# Nanobody substitutions against a CENP-V/GFA domain protein

The starting design is a nanobody that sets all three CDR loops against a CENP-V/GFA domain-containing protein from Gammaproteobacteria.

Target sequence: MISGQCHCGNVHIAIPKMTPTATSCNCSICYRLGAIWGHLTEQEVQITVGDAPLKSYSHGDNMIRFHHCSECGCQTHYSCVESGPDARLSVNYRMFDPTMLEQTQVRQLDGADTWQFIE

Starting design: QVQLVESGGGLVQPGGSLRLSCVASGFSSSGVFMGLMGWFRQAPGKEREGLSLINIFEGGDTSYSDSVKGRFTISRDNAKNTVYLQMNSLKPEDTAVYYCVARGLYGPEFEDYWGQGTQVTVSS

This is the structural model for those sequences.
């Protein structure tokens, strides 16, 4: 298992391995978050929350929730409103050691307009 | 598990109107993050033609092919997981099978999903 955490250590993320690619999306929320998403599923990811709760933000259509640590504000992951072992759960690779990004190819997604990867 | 179901096709006279509907289901529970929906058509003996796309995740931005711009309007009702195609000023050359399409991410890769199609016939 590979692990990451928010800056204060309250929220821990464990995943089995780095994904081959990761996504940097330019949609309005992702742009402001500055997140680099590793796309996994609920059954693959362990989220452990300490004394401070997670808070979430849901934009527009209530399809996904962006989660952050209520103590330090770090954006840790997003999940689907519909739950299940195969449901998407995406972790923010910025919560992991910066050298971990060398193990994945970051791709730019035009989520704001064309919904295509930018080469 | 992933389904797109079209409805609203039929026979209409030139100059008439039709409204197509497409209901999507099973995407989130199947691990698919759907961001784009739209409409394609295919007339007999012709290549499949893209008509209109709508960004269902962000802002509702739309695009149209030149052949339908000004006559067709795409819209969405995300509460019902539904997109619509309002087709006005229909012409005989609009006769085709109309397909709902969705593009989503499964893991890190795009996957395209297609409905079964609905027939639109424009004739007098």
């Amino acid at each position: 298992m590979i692990s990451g955490q928010c800056h204060c250590g309250n929220v821990h993320i464990a995943i089995p391995k780095m994904t081959p690619t990761a996504t940097s999306c330019n949609c309005s929320i992702c742009y402001r978050l500055g997140a680099i998403w590793g796309h996994l599923t609920e059954q693959e990811v362990q989220i452990t929350v300490g004394d401070a709760p997670l808070k979430s933000y849901s934009h527009g259509d209530n399809m996904i929730r962006f989660h952050h640590c209520s103590e330090c504000g770090c954006q840790t992951h997003y999940s689907c409103v519909e739950s299940g072992p195969d449901a998407r759960l995406s972790v923010n690779y910025r919560m992991f050691d910066p050298t971990m990004l060398e193990q994945t190819q970051v791709r730019q997604l035009d989520g704001a307009d064309t919904w295509q990867f930018i080469e | 598990q992933v389904q797109l179901v079209e409805s609203g096709g039929g026979l209409v006279q030139p100059g008439g109107s039709l409204r197509l509907s497409c209901v999507a289901s099973g995407f989130s529970s199947s691990g698919v993050f759907m961001g784009l929906m739209g409409w394609f058509r295919q007339a007999p003996g012709k290549e499949r033609e893209g008509l209109s796309l709508i960004n269902i995740f962000e802002g509702g931005d739309t695009s149209y092919s030149d052949s339908v711009k000004g006559r067709f309007t795409i819209s969405r009702d995300n509460a019902k997981n539904t997109v619509y195609l309002q087709m006005n000023s229909l012409k005989p050359e609009d006769t085709a099978v109309y397909y709902c399409v969705a593009r989503g991410l499964y893991g890190p890769e795009f996957e395209d999903y297609w409905g079964q199609g609905t027939q639109v016939t424009v004739s007098s």

CDR1 and CDR3 gather around target Trp115, while CDR2 reaches target Cys27 and Gly111. Numbering runs sequentially along each chain, with no antibody scheme. Every structure and outcome here is computed, and none has been checked by experiment. Each variant is compared with the reference, the best design so far.

## L36W and F110Y

Binder Leu36 and Phe110 both touch target Trp115, and Phe110 also meets target Leu109, Gln116 and Phe117. What happens when both grow?

Computed binding goes down, and the nanobody has no reliable placement. Crowding around the target tryptophan is one possible cause.

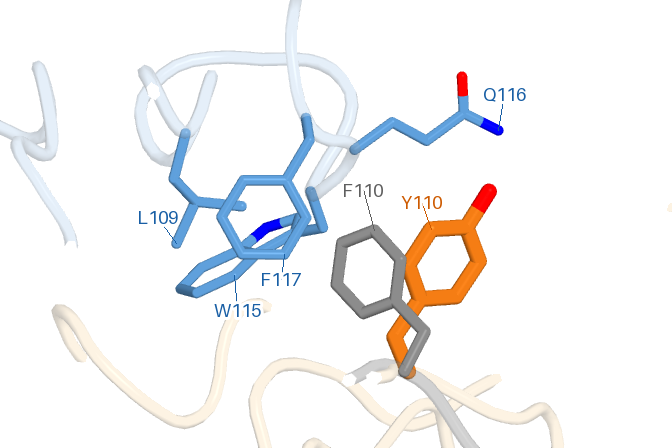
F110Y near target Leu109, Trp115 and Phe117, with the old side chain gray, the new one orange and target residues blue. These views use one predicted model apiece and draw its polar contacts as dashes; the text counts only contacts that most of the models share.

## N55S and E109T

Binder Asn55 hydrogen-bonds to the target backbone at Gly111, and binder Glu109 forms a salt bridge with target Arg107. How do short hydroxyl side chains compare?

They are expected to hurt. No dependable pose emerges, but serine has less reach and threonine lacks the bridge's charge.

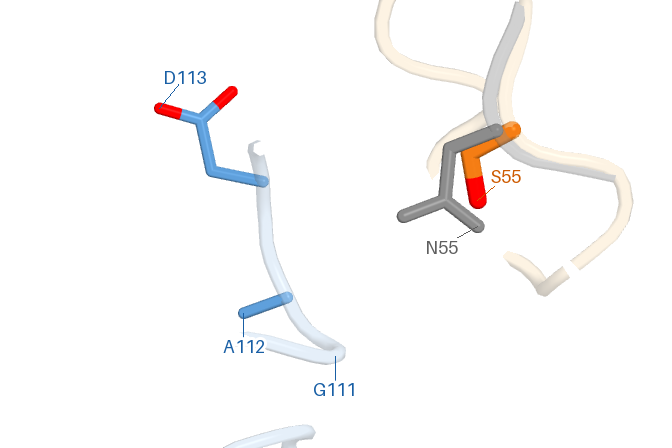
N55S, overlaid on the reference pose, near target Gly111 and Asp113.

## E58V and P108Y

Binder Glu58 touches target Cys27 and hydrogen-bonds to target Ser28, while binder Pro108 only grazes the surface. What do valine and tyrosine do?

The pair is predicted to be neutral and is not kept. Val58 contacts target Cys27, Ile29 and Phe66, and Tyr108 meets target Thr19 and Pro20. New packing may offset the lost hydrogen bonds.

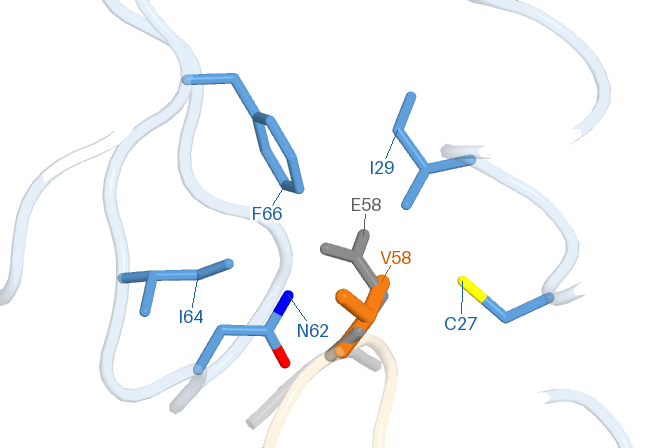
E58V near target Cys27, Ile29 and Phe66, with the reference overlaid on the new pose.

## E58D, L105F and E109D

The binder glutamates facing target Ser28 and Arg107 each lose a carbon, and binder Leu105, against target Trp115 and Phe117, becomes aromatic. What follows?

This variant is predicted to bind more weakly, with its pose unresolved. The acids may fall short, or the ring may fit poorly.

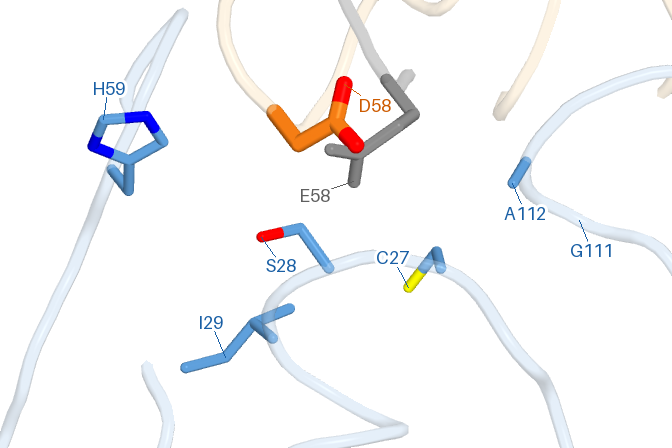
E58D near target Cys27, Ser28 and His59.

## G31S, N55S and E58Q

Binder Gly31 skims target residues 86–88, while binder Asn55 and Glu58 bond to the target backbone. How do two serines and a glutamine fare?

They are predicted to be deleterious. With no trustworthy contacts the cause is open, though N55S recurs from an earlier unfavorable variant.

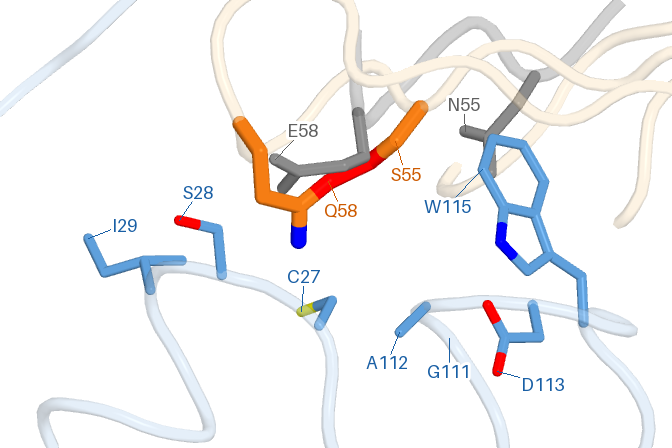
E58Q and N55S near target Ser28, Gly111 and Asp113.

## N55Y and Y106H

Binder Asn55 bonds to target Gly111, and binder Tyr106 brushes target Arg88. What if they become tyrosine and histidine?

By the model, the nanobody is less likely to bind, and its placement is uncertain. A bulky ring may not fit where the small amide meets the backbone.

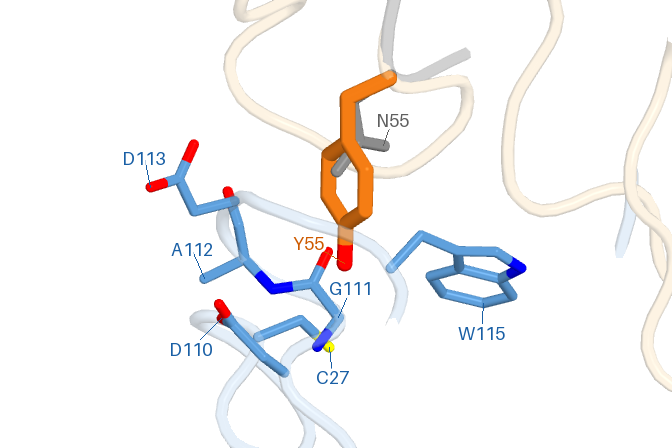
N55Y, overlaid on the reference pose, near target Gly111, Asp113 and Trp115.

## L36I, E58D and E109D

These binder positions contact target Trp115, Ser28 and Arg107, respectively. Do three conservative substitutions matter?

Together they are expected to hurt, leaving no clear pose. Charge and hydrophobicity are preserved, which suggests that shape or reach matters.

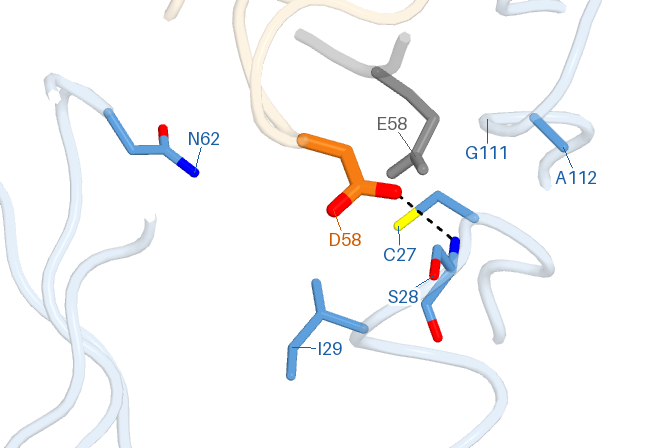
E58D near target Cys27, Ser28 and Asn62.

## E58D and G107L

Binder Glu58 bonds to target Ser28, and the backbone of binder Gly107 bonds to target Arg88. What comes of shortening one and enlarging the other?

Computed binding falls, with no settled pose, so the starting design remains the reference. CDR3 may need glycine's compactness or flexibility.

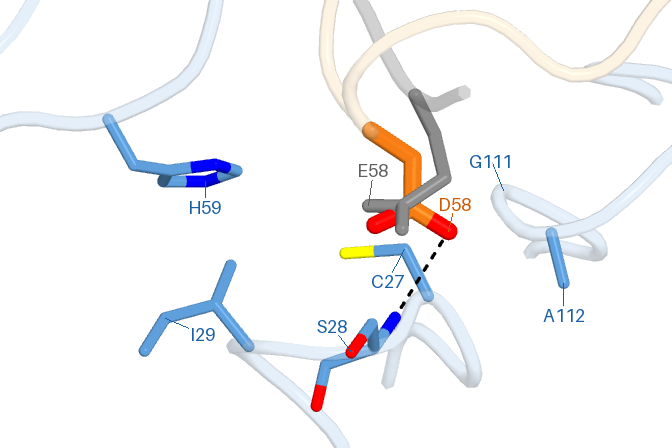
E58D near target Ser28, Ile29 and Ala112.

## G31Y, F33L and D61R

Binder Gly31 skims target residues 86–88, binder Phe33 rests on target Ile64, Arg88 and Trp115, and binder Asp61 lies near target Asp113. What do tyrosine, leucine and arginine change?

The variant is predicted to bind far more tightly and becomes the reference. Arg61 forms a salt bridge with target Asp113, Tyr31 still makes little contact, and Leu33 keeps only target Ile64. Binder Phe57 also gains contact with target Trp115. Turning repulsion into attraction is a plausible explanation, though no substitution is tested alone.

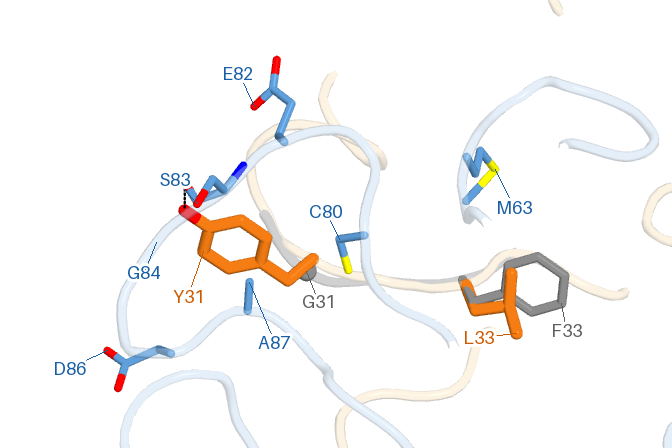
G31Y and F33L near target Met63, Asp86 and Ala87, with the earlier binder overlaid on the new pose.

## Y31G, L36I and E58D

Binder Tyr31 lies loosely by target Asp86, while binder Leu36 and Glu58 meet target Trp115 and Ser28. How does restoring glycine alongside two conservative substitutions turn out?

The combination is predicted to be deleterious. Ile36 and Asp58 keep those partners, but binder Leu33 loses target Ile64, perhaps reflecting a looser CDR1.

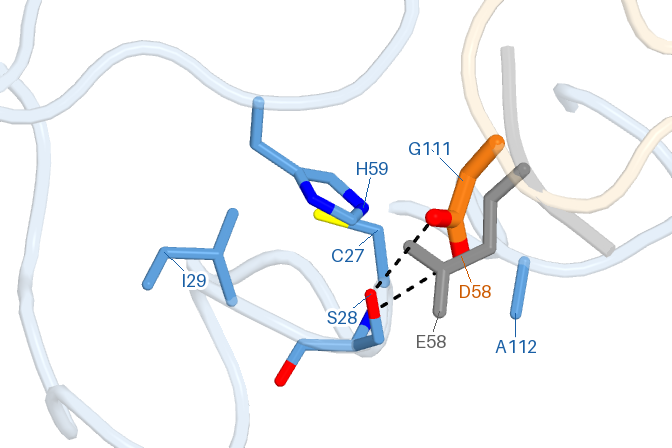
E58D near target Cys27, Ser28 and Ala112.

## N55S and G104W

Binder Asn55 now bonds to the backbone of target residues 111–113, and binder Gly104 grazes target Trp115. What if the first shrinks and the second grows?

Computed binding drops sharply, and no reliable pose remains. Serine may miss the backbone bonds, and tryptophan may crowd CDR3.

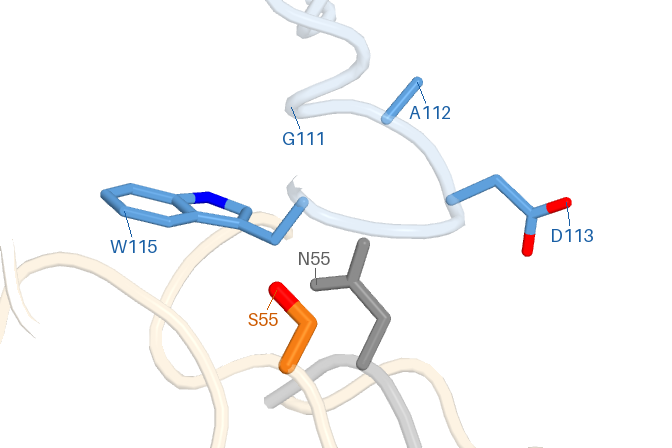
N55S near target Gly111, Ala112 and Asp113.

## Y31G and G107L

Binder Tyr31 lightly touches target Arg88, to which binder Gly107 bonds through its backbone. What happens when one side chain goes and another appears?

This pair is expected to hurt greatly. Leu107 meets target His39 and Leu40 but gives up the Arg88 bond, and binder Leu33 leaves target Ile64. The added packing apparently cannot compensate.

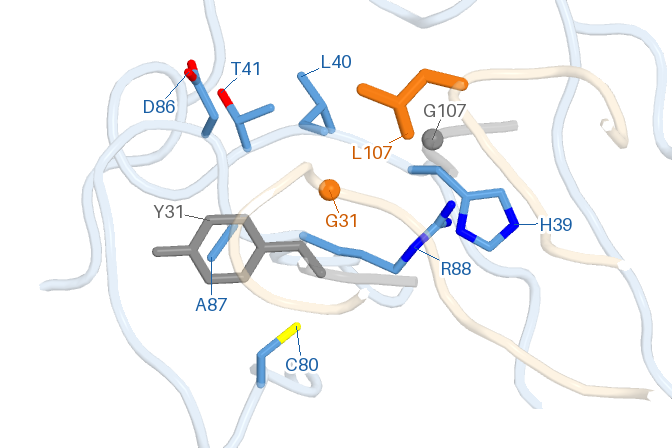
Y31G and G107L near target His39, Leu40 and Arg88.

## F27Y, S28G and G107Y

Binder Phe27, Ser28 and Gly107 contact target Met63, Glu82 and Arg88, respectively. How do two tyrosines and a glycine serve?

The model finds this variant much less likely to bind and cannot place it confidently. Bulk at binder position 107 is again a suspect, although the CDR1 changes may contribute.

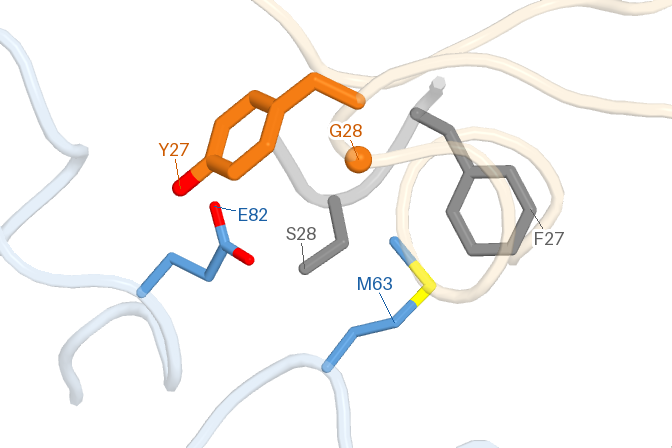
F27Y and S28G, overlaid on the reference pose, near target Met63 and Glu82.

## E58G and F110V

Binder Glu58 bonds to target Ser28, and binder Phe110 spans target Leu109 and residues 115–117. What does trimming both do?

Computed binding goes up, making this the reference. Gly58 merely brushes target His59, and Val110 retains only target Phe117. However, binder Tyr31 now lies against target His39, and binder Arg103 bonds to the backbone of target Thr114 and touches target Gln116. Smaller side chains may let the neighboring loops settle closer.

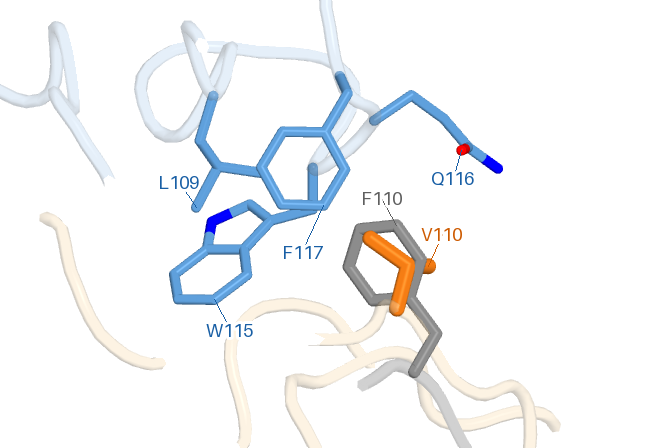
F110V near target Leu109, Trp115 and Phe117.

## S28R, L33F and F57H

Binder Ser28 touches target Glu82. Binder Leu33 and Phe57 share target Ile64 and Trp115, with Phe57 also covering target Cys27 and Phe66. How do arginine, phenylalanine and histidine compare?

The variant is predicted to bind more weakly. Arg28 forms a salt bridge with target Glu82 and Phe33 keeps leucine's partners, but His57 contacts only target His59. Uncovering the hydrophobic patch probably outweighs the new bridge.

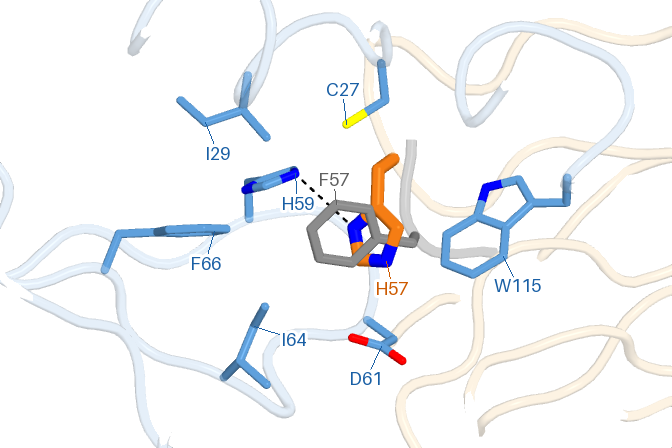
F57H near target His59, Ile64, Phe66 and Trp115.

## S28K, S29R and G35R

Binder Ser28 and Ser29 touch target Glu82, Ser29 shares a backbone bond with target Ala87, and binder Gly35 skims target Trp115. What does added positive charge do?

The predicted effect is neutral, so the reference stays. Lys28 meets target Met63, and Arg35 contacts target Trp115 and forms a salt bridge with target Asp61. Arg29 has no stable partner, and binder Ser30 and Tyr31 lose hydrogen bonds, so gains and losses seem to cancel.

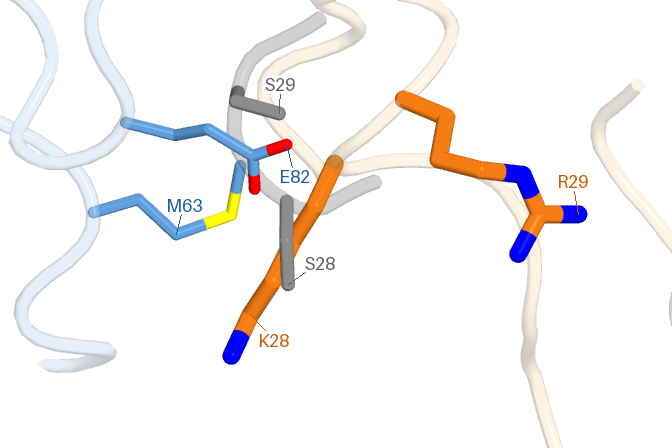
S29R and S28K near target Met63 and Glu82, with the reference overlaid on the new pose.

## G107E and P108E

Binder Gly107 bonds to target Arg88, and binder Pro108 sits lightly by target Thr21 and Arg107. How do two acids fare near these arginines?

They are predicted to be strongly deleterious. Glu107 keeps the backbone bond, and Glu108 bonds to target Thr21 and Arg107. Yet binder Ser30 and Tyr31 lose their backbone pairing with target Arg88 and Asp86, suggesting that changes in CDR3 can dislodge CDR1.

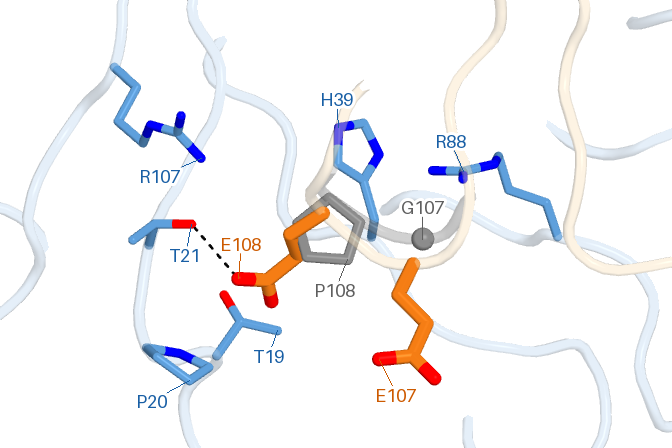
P108E and G107E near target Thr21, Arg88 and Arg107.

## What the target wants from a binder

The best design carries G31Y, F33L, E58G, D61R and F110V. Its modelled interface is confident, and it is predicted to bind far more tightly than the start.

Final design: QVQLVESGGGLVQPGGSLRLSCVASGFSSSYVLMGLMGWFRQAPGKEREGLSLINIFGGGRTSYSDSVKGRFTISRDNAKNTVYLQMNSLKPEDTAVYYCVARGLYGPEVEDYWGQGTQVTVSS

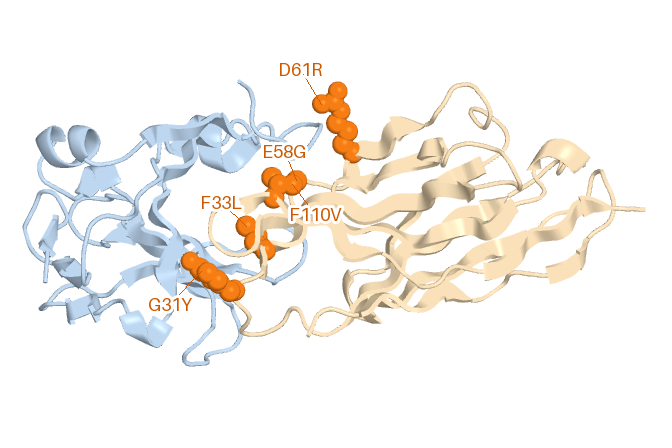
The final complex, with the target pale blue, the binder pale orange and side chains that differ from the start as orange spheres.

The predictions favor hydrophobic cover for target Trp115 and the surface around it, supplied by binder Leu33, Leu36, Phe57 and Leu105, with Arg103 alongside. They also favor backbone pairing between binder residues 29–31 and target residues 86–88, and a small amide at binder position 55 facing target Gly111. The preferred charges are complementary, with binder Arg61 toward target Asp113 and binder Glu109 toward target Arg107. Tyrosine at binder position 31 and small residues at 58 and 110 belong to the favored combinations, though their separate effects are unknown.

The same predictions argue against replacing binder Gly107, Asn55, Leu36 or Glu109, or making position 57 polar, although each was changed only alongside other positions. Extra contacts are not expected to help when they cost the hydrophobic cover or the backbone pairing of CDR1.